# Minibinder variants against (S)-2-haloacid dehalogenase 4A

A loop tryptophan, flanked in sequence by two other aromatic residues, distinguishes this site on (S)-2-haloacid dehalogenase 4A from Bacillota. Variants of a 76-residue minibinder were compared against it, each built on the best design so far. All structures and binding changes came from computational prediction, and none was measured.

Target sequence: MILTFDCYGTLLDTSSINECISNICYENNVNSQLAINAFFSYEDRLMYSDEIIPYEKLIRKNLQFMDMDLDTGDLFLSNYKAILQTYYDLKPFPEVTSVLEDLKKAGHSLYLMSNSSSQIMQYNLQTLNKDFDDVFTADDTGCYKPQLEFFSFVQRKLNLNNNNHLHIAKGFWWDIVPCAKIGWKKIWINRNRINGLKEYQPYKEFNDLRALPTYLKTIQSIEDKNIQDHHQKPE

Starting binder: MIDLSGFRTRDEILDFLDDELYRLFREDPQNLRGKFKYKQLAQRLYRGGLSDEEFQAIVREMVEVVERMQRELAAR

Backbone model:
Amino acid sequence: MILTFDCYGTLLDTSSINECISNICYENNVNSQLAINAFFSYEDRLMYSDEIIPYEKLIRKNLQFMDMDLDTGDLFLSNYKAILQTYYDLKPFPEVTSVLEDLKKAGHSLYLMSNSSSQIMQYNLQTLNKDFDDVFTADDTGCYKPQLEFFSFVQRKLNLNNNNHLHIAKGFWWDIVPCAKIGWKKIWINRNRINGLKEYQPYKEFNDLRALPTYLKTIQSIEDKNIQDHHQKPE
Amino acid sequence: MIDLSGFRTRDEILDFLDDELYRLFREDPQNLRGKFKYKQLAQRLYRGGLSDEEFQAIVREMVEVVERMQRELAAR
């Protein structure tokens, strides 16, 4: 089966980014909650605009906006390299490496779909032991998720359909919502144990990746029985 | 009740609303409906090409979403 994955928050734990921002704030008597809020709100604005900027530049502009909003001179901008380094150094969640190995052994093809950049993803792929067959970013698709053009690009490139493909993501807004709109089968990785939204169902829901290999065996077994029953029906 | 009369620019209004949204979602992460309604409005607004009337209409909807989230958090 072809499996497409969201990366940040699904496979790689992004809490170190927040910790880096918080440490800068503590060392400089800045309110860390305001800074973290500003960082994520400006990222959304830059990703939604018609002009696509590369993700590293997007991070840098985001830090400039934070400095202006919080009246901090060049505090966050001067820490750009340190903050960017946390993206290079993201670590997988505890179960991820063994689950990905099991999926490869079972014969699945694994692909990343990320709003990060091709350059950052090279480091992230090494951390994930290069188990992925390819990576798609805005450098490939010309847009950011949740824009449907990102998903339709990948669909054409890999010849995806609901018989050969599942999308796996923690991101509800970034991934589950557009998957529902384009008609993809999807699995929501609900690491935060919150309630989803009914209008974007169906989606299978797990709290982490641990159940994924067994689930895929189960649905393949059901599909094999359905094909056999169809071919065996009476004349 | 959110009062926007002290802001001079579109960016100041949006900065205030975005800050309040992310605070509310951090404190009430179950409120996906509020967060995603706001993000849908923001996506329309940030793509550009809006008249002043269209901008103000979207901002009014965003304010209503934020105020509803404030009431829902307070009612917990």
């Amino acid at each position: 089966m072809i499996l497409t994955f969201d990366c940040y928050g699904t496979l790689l734990d992004t809490s170190s980014i927040n910790e880096c921002i918080s440490n800068i704030c503590y060392e400089n008597n800045v309110n860390s909650q305001l800074a973290i809020n500003a960082f994520f709100s400006y990222e959304d604005r830059l990703m939604y605009s018609d002009e696509i900027i590369p993700y590293e530049k997007l991070i840098r502009k985001n830090l400039q906006f934070m400095d202006m909003d919080l009246d901090t001179g060049d505090l966050f901008l001067s820490n750009y390299k340190a903050i960017l380094q946390t993206y290079y150094d993201l670590k997988p969640f505890p179960e991820v490496t063994s689950v990905l190995e099991d999926l490869k052994k079972a014969g699945h093809s694994l692909y990343l779909m990320s709003n990060s950049s091709s350059q950052i993803m090279q480091y992230n792929l090494q951390t994930l032991n290069k188990d992925f067959d390819d990576v798609f970013t805005a450098d490939d698709t010309g847009c950011y998720k949740p824009q449907l053009e990102f998903f339709s690009f990948v669909q054409r490139k890999l010849n995806l359909n609901n018989n050969n493909h599942l999308h796996i993501a923690k991101g509800f807004w970034w991934d589950i919502v557009p998957c529902a709109k384009i008609g993809w089968k999807k699995i929501w990785i609900n690491r935060n144990r919150i309630n989803g939204l009914k209008e974007y169902q169906p989606y299978k829901e797990f709290n982490d990746l641990r159940a994924l290999p067994t689930y895929l065996k189960t649905i393949q077994s059901i599909e094999d029985k359905n094909i056999q029953d169809h071919h065996q029906k009476p004349e | 009740m959110i009062d926007l009369s002290g802001f001079r620019t579109r960016d100041e209004i949006l900065d205030f609303l975005d800050d309040e949204l992310y605070r509310l979602f951090r404190e009430d992460p179950q409120n996906l409906r509020g967060k995603f309604k706001y993000k849908q409005l923001a996506q329309r607004l940030y793509r550009g090409g809006l008249s002043d009337e269209e901008f103000q209409a979207i901002v009014r909807e965003m304010v209503e979403v934020v105020e509803r989230m404030q009431r829902e958090l307070a009612a917990r």

That tryptophan, Trp173, met Phe36, Lys39 and Gln40 on the binder's second helix. The same helix placed Leu32 against target Ile194 and Leu197, and Gln43 and Tyr46 against target Tyr48. On the binder's first helix, Asp15 and Asp18 formed salt bridges with target Arg45, while Tyr22 lay across target Asn37, Phe40 and Ser41.

## 1. D19R+Q30A+L32F

With D19R+Q30A+L32F, the binder was predicted to bind far less tightly, and the starting design was kept. Binder Asp19 had sat near the like-charged target Asp69. Gln30, in the binder's connecting loop, had touched target Ile194 and hydrogen-bonded to the Asn195 backbone, close to where binder Leu32 packed.

The variant could not be placed reliably on the target. Losing the loop hydrogen bond or crowding the leucine's site may have outweighed any relief of charge repulsion, but the effects could not be separated.

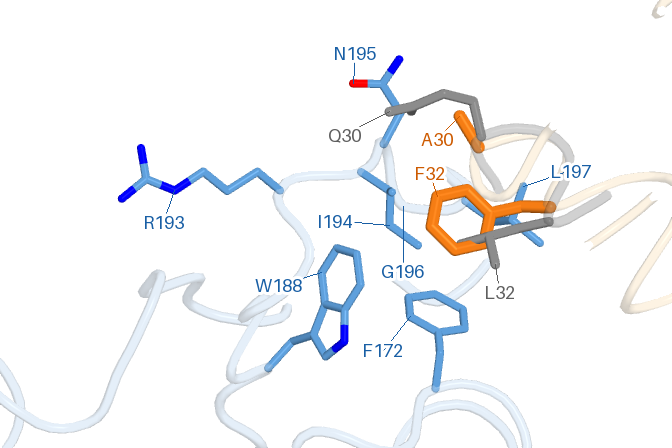
L32F and Q30A laid onto the earlier pose near target Phe172, Trp188, Ile194, Asn195 and Leu197, with old side chains gray, new ones orange and target residues blue. Throughout, dashed lines are the polar contacts of just the one model drawn; some don't hold up in repeat predictions, and the text doesn't count them.

## 2. L14I+L32I

The L14I+L32I mutant was expected to bind far less avidly than the starting design and was dropped. Binder Leu14 had made a backbone hydrogen bond to target Arg45, and binder Leu32 had rested on target Ile194 and Leu197.

No dependable complex emerged. Isoleucine remains hydrophobic but branches closer to the backbone, so a change in shape at either position may have disturbed the fit.

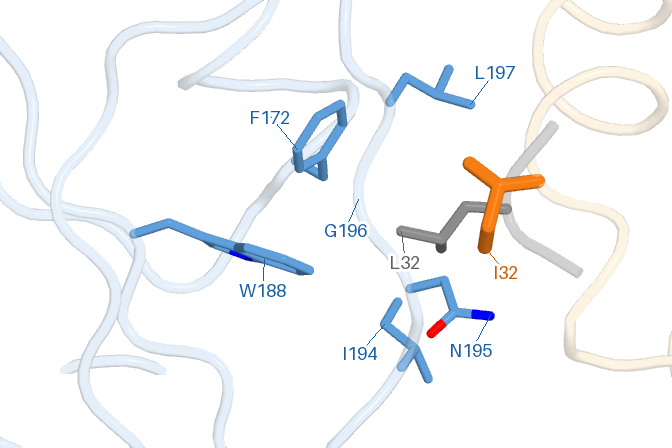
L32I among target Phe172, Trp188, Ile194 and Leu197.

## 3. Q40E

Q40E roughly matched the starting design in predicted binding and was not adopted. Binder Gln40 had leaned on target Trp173 and hydrogen-bonded to Tyr200. The similarly sized glutamate kept the tryptophan contact without the hydrogen bond, suggesting that this bond contributed little.

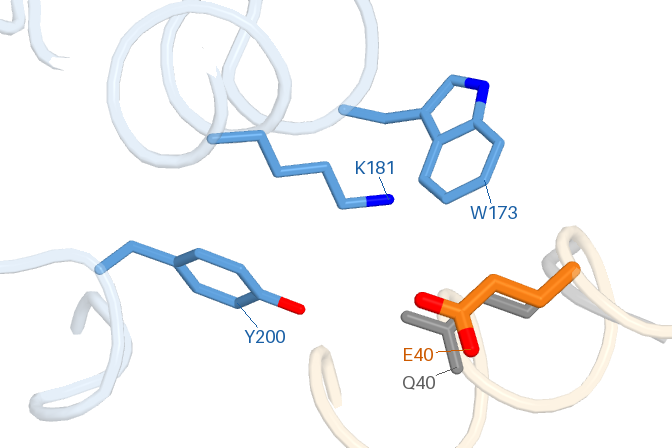
Q40E beside target Trp173, Lys181 and Tyr200.

## 4. L32V+R47Y

L32V+R47Y greatly hurt predicted binding and was discarded. Valine shortened the binder side chain facing target Ile194 and Leu197. Farther along the second helix, tyrosine replaced an arginine that had only grazed target Tyr48, Asp50 and Gln147.

The variant's position was too uncertain to assign new contacts. Another setback involving binder Leu32 suggested that its shape mattered, although other substitutions had accompanied it each time.

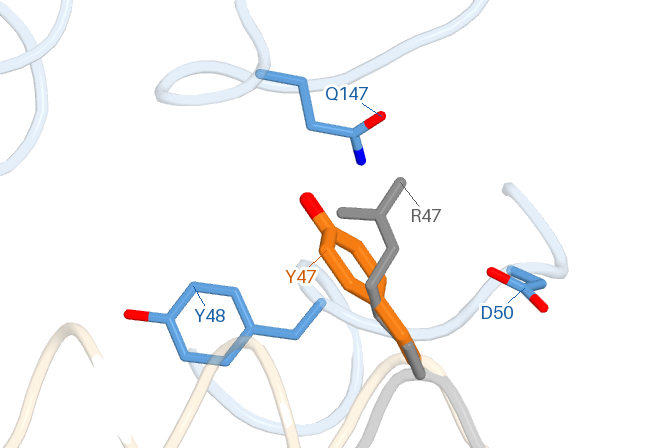
R47Y laid onto the earlier pose near target Tyr48, Asp50 and Gln147.

## 5. Q30K

With Q30K, computed binding deteriorated, so the starting design stayed. Binder Gln30 had contacted target Ile194 and the backbone of Asn195, whereas the lysine variant found no convincing placement. A glutamine amide can both donate and accept hydrogen bonds, and the longer, charged lysine may have been a poor partner for this stretch of target backbone.

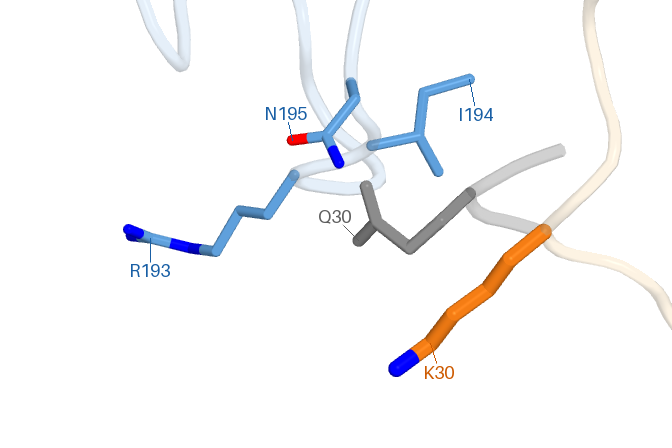
Q30K beside target Arg193, Ile194 and Asn195.

## 6. R26T+Q43Y

The modelled interaction benefited from R26T+Q43Y, which became the best design so far. On the binder's first helix, Thr26 kept the arginine's contact with target Gln33 and added a hydrogen bond to Asn37. On the second, Tyr43 lay against target Tyr48, as the glutamine had.

A short hydroxyl side chain suits a nearby amide, and an aromatic ring offers another ring a broad surface. Either or both could have produced the gain.

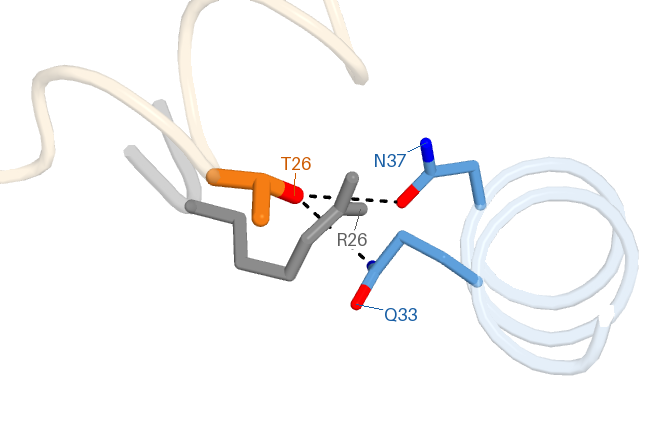
R26T beside target Gln33 and Asn37.

## 7. D18E+N31Y+Y46R

With D18E+N31Y+Y46R, the binder was predicted to hold the target far less tightly, and the set was rejected. Binder Asp18 had hydrogen-bonded to target Ser41 and paired with Arg45, while binder Tyr46 had covered target Arg45 and Tyr48. Asn31, in the binder's loop, had no persistent partner.

No trustworthy pose was obtained. Placing arginine beside target Arg45 may have caused repulsion, and lengthening the acid may have misaligned its salt bridge, but neither was tested alone.

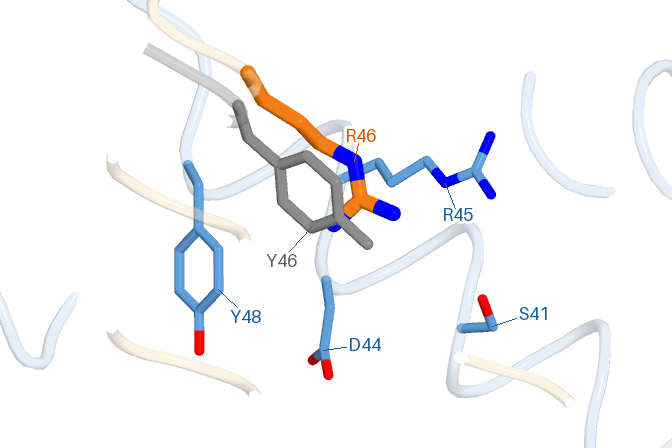
Y46R laid onto the earlier pose near target Ser41, Asp44, Arg45 and Tyr48.

## 8. D15T

The D15T mutant was expected to bind more avidly than the best design so far and was carried forward. Binder Asp15 had hydrogen-bonded to target Tyr42 and formed a salt bridge with Arg45, but it also lay near the negative target Asp69.

Threonine packed against target Tyr42 and hydrogen-bonded to Arg45. Removing the repulsion while keeping both partners was probably worth more than the salt bridge.

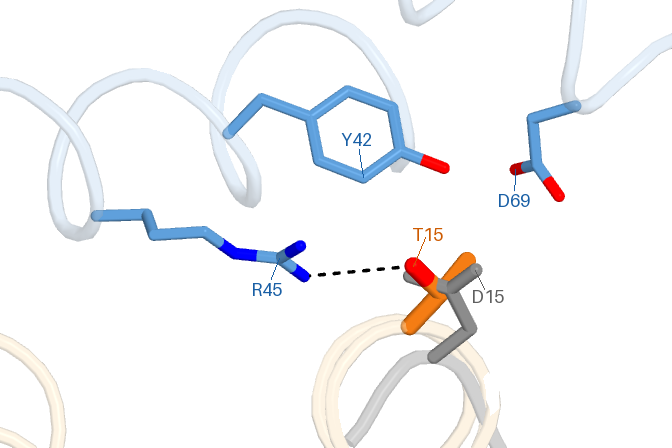
D15T among target Tyr42, Arg45 and Asp69.

## 9. L14A+F36V+Q40E

L14A+F36V+Q40E outperformed the best design so far in predicted binding, and all three substitutions were kept. Binder position 14 only brushed target Arg45 before and after. Binder Phe36 had contacted target Phe172, Trp173, Val177 and Leu197, whereas the smaller valine met Leu197 and Tyr200. Binder Glu40 stayed on target Trp173 and gained a salt bridge to Lys181.

Binder Leu32 also reached target Phe172 and Trp188, and binder Gln30 bonded to the backbone of target Arg193. Less bulk at position 36 may have let this region settle closer. Q40E alone had been neutral in step 3, so any benefit from it presumably depended on the other changes.

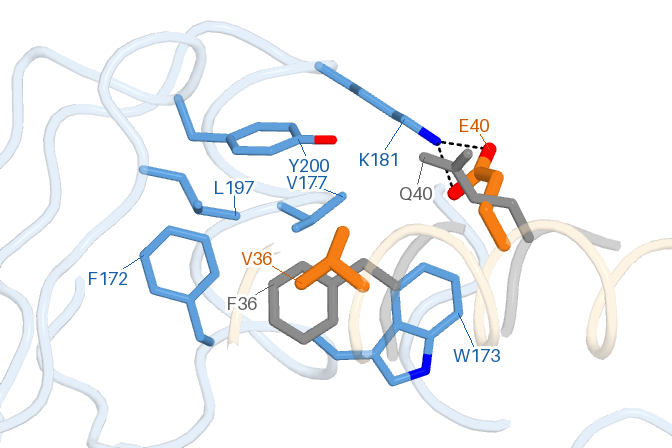
F36V and Q40E among target Phe172, Trp173, Val177, Lys181, Leu197 and Tyr200.

## 10. T15I+E40W+A42W

T15I+E40W+A42W hurt predicted binding severely and was set aside. Binder Ile15 lost the threonine's hydrogen bond to target Arg45. Binder Trp40 touched target Trp173, Val177 and Lys181 but gave up the salt bridge. Binder Trp42 pressed on target Asp44, where alanine had merely skimmed Tyr48.

Elsewhere, binder Val36 gained target Val177, and binder Tyr43 lost target Pro146. The added bulk apparently could not repay the lost polar contacts and may have shifted the helix.

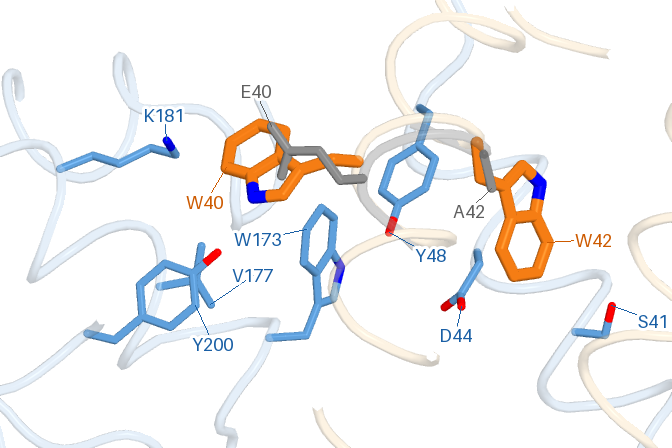
E40W and A42W near target Asp44, Tyr48, Trp173, Val177 and Lys181.

## 11. D11E+K39G

With D11E+K39G, computed binding held about steady, and the pair was not retained. Either acid at binder position 11 was marginal to target Arg45. Glycine removed binder Lys39's salt bridge to target Asp44 and most of its contact with Trp173.

Binder Tyr43 also lost target Pro146, and binder Arg47 lost its salt bridge to target Asp50. New packing of binder Val36 on target Val177 and binder Ala42 on target Tyr48 may have compensated, though the contacts did not fully explain the tolerance.

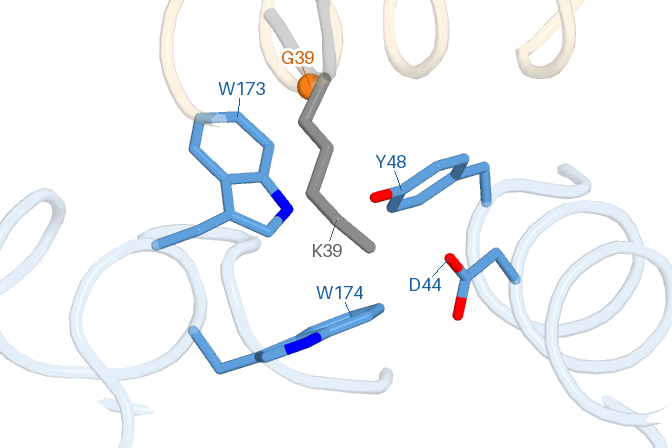
K39G near target Asp44, Tyr48, Trp173 and Trp174.

## 12. L21A

The modelled interaction benefited from L21A, which joined the best design so far. Neither residue at this position in the binder's first helix made lasting contact with the target. Binder Arg47, however, exchanged its salt bridge with target Asp50 for packing against that residue and a hydrogen bond to the Ser49 backbone.

The small, helix-favoring alanine may have adjusted how the helices sat together, but no direct contact explained the gain.

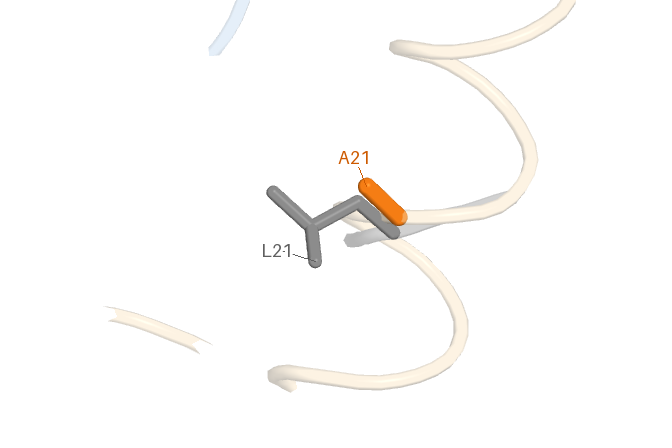
L21A, with no target residue close enough to be drawn.

## 13. R33M

With R33M, the binder was predicted to bind about as tightly, and arginine was kept. On the binder's second helix, Arg33 had lain along target Leu197 and paired with Glu199. Methionine preserved only the packing, suggesting that the arginine's hydrocarbon stem mattered more than its charge.

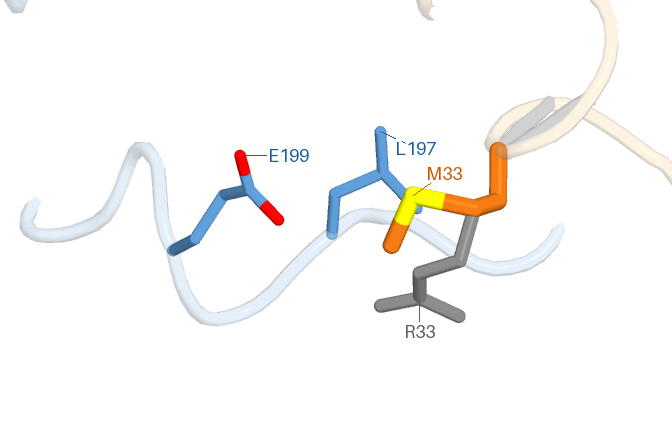
R33M beside target Leu197 and Glu199.

## 14. T26L

The T26L mutant was expected to bind much as the best design so far did and was not adopted. Binder Thr26 had touched target Gln33 and hydrogen-bonded to Asn37, while leucine scarcely engaged either. The bond thus seemed dispensable here, hinting that Q43Y may have supplied much of the gain in step 6.

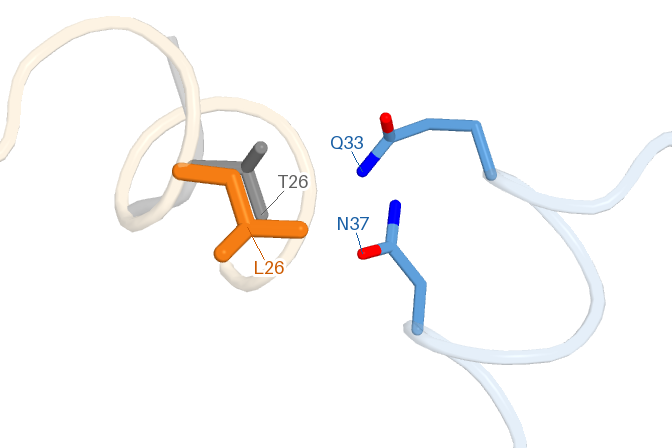
T26L beside target Gln33 and Asn37.

## 15. Y22F+P29L+R47T

Y22F+P29L+R47T roughly matched the best design so far in predicted binding and was left out. Binder Phe22 lost the tyrosine's hydrogen bond to target Asp44, but stayed on Phe40 and Ser41 and added Asn37. Binder loop position 29 remained at the fringe of target Ile194.

Binder Thr47 gave up the arginine's bonds to the backbone of target Tyr48 and Ser49, along with its packing on Asp50. Those contacts appeared expendable in this combination, perhaps because the ring at position 22 was preserved.

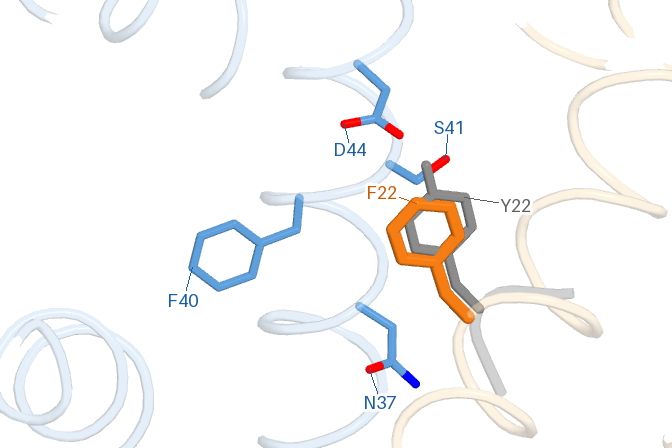
Y22F among target Asn37, Phe40, Ser41 and Asp44.

## 16. T15N+Y46N

T15N+Y46N made little difference to predicted binding and was not carried forward. Binder Asn15 hydrogen-bonded to target Arg45, as threonine had. Binder Asn46 still packed against target Arg45 and Tyr48 but lacked the tyrosine's hydrogen bond.

Binder Tyr43 lost target Pro146, and binder Arg47 lost contacts with target Ser49 and Asp50. Keeping neutral, polar partners around the target arginine may have been sufficient.

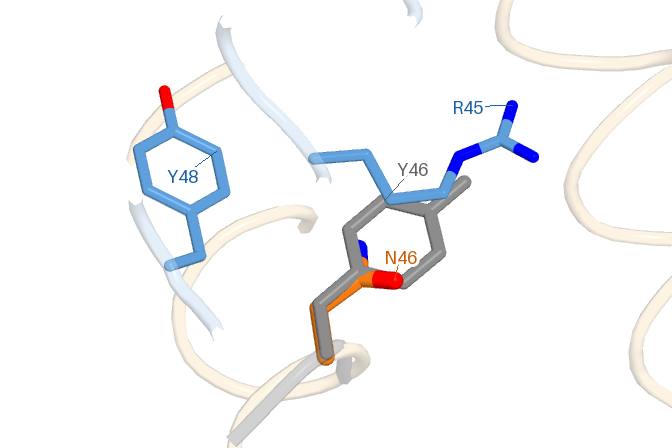
Y46N beside target Arg45 and Tyr48.

## 17. R33Q

The modelled interaction was essentially unaffected by R33Q, and arginine again stayed. Binder Gln33 kept the contact with target Leu197 without the salt bridge to Glu199, while binder Val36 picked up target Phe172. As with methionine, a side chain long enough to reach the leucine seemed adequate.

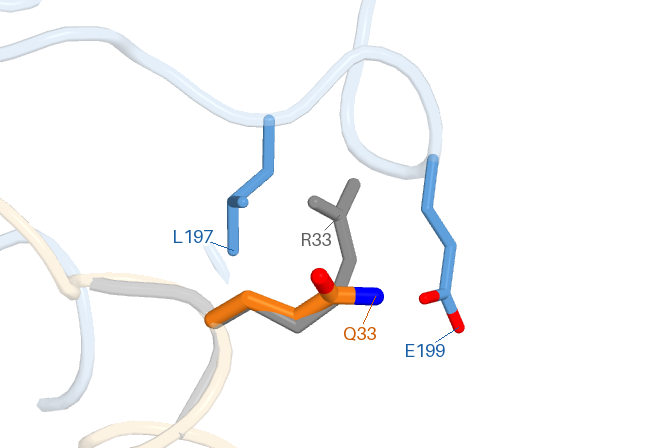
R33Q beside target Leu197 and Glu199.

## The resulting design

The best design overall came from step 12 and carried L14A+D15T+L21A+R26T+F36V+Q40E+Q43Y. Its predicted binding was far better than the starting design's, and its interface was modelled with confidence.

Final binder: MIDLSGFRTRDEIATFLDDEAYRLFTEDPQNLRGKVKYKELAYRLYRGGLSDEEFQAIVREMVEVVERMQRELAAR

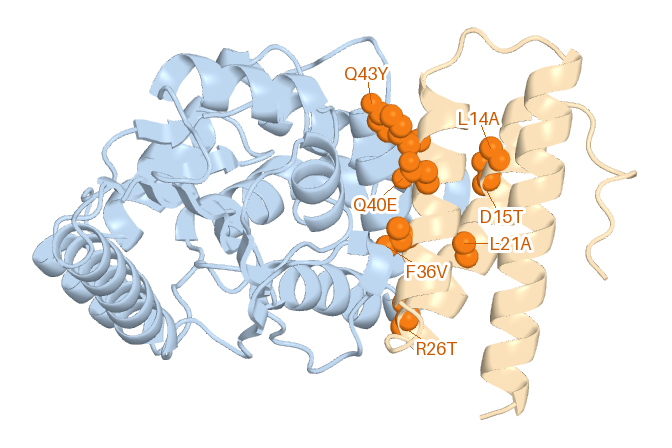
The whole final complex, with the target pale blue, the binder pale orange and side chains that differ from the start as orange spheres.

## What this target wants from a binder

The predictions favored well-fitted hydrophobic packing from the binder's second helix. Leucine at position 32 lay among target Phe172, Trp188, Ile194, Gly196 and Leu197, with a compact valine nearby at 36. Binder Lys39 and Glu40 covered target Trp173, although the glutamate's salt bridge did not persist in the final model. Tyrosines at 43 and 46 met target Tyr48, with asparagine tolerated at 46.

On the first helix, the predictions favored a neutral hydrogen-bonding residue at 15 and aspartate at 18 facing target Arg45, plus alanine at 21 and an aromatic ring at 22. Binder positions 26 and 33 tolerated losing their polar contacts, as did 39 and 47 within combined substitutions.

The predictions argued against lysine at binder position 30 and against aspartate at 15, near target Asp69. On the less certain evidence of combined substitutions, they also discouraged replacing binder Leu32, lengthening binder Asp18, putting a positive charge at 46, and trading polar contacts at 15 and 40 for hydrophobic bulk.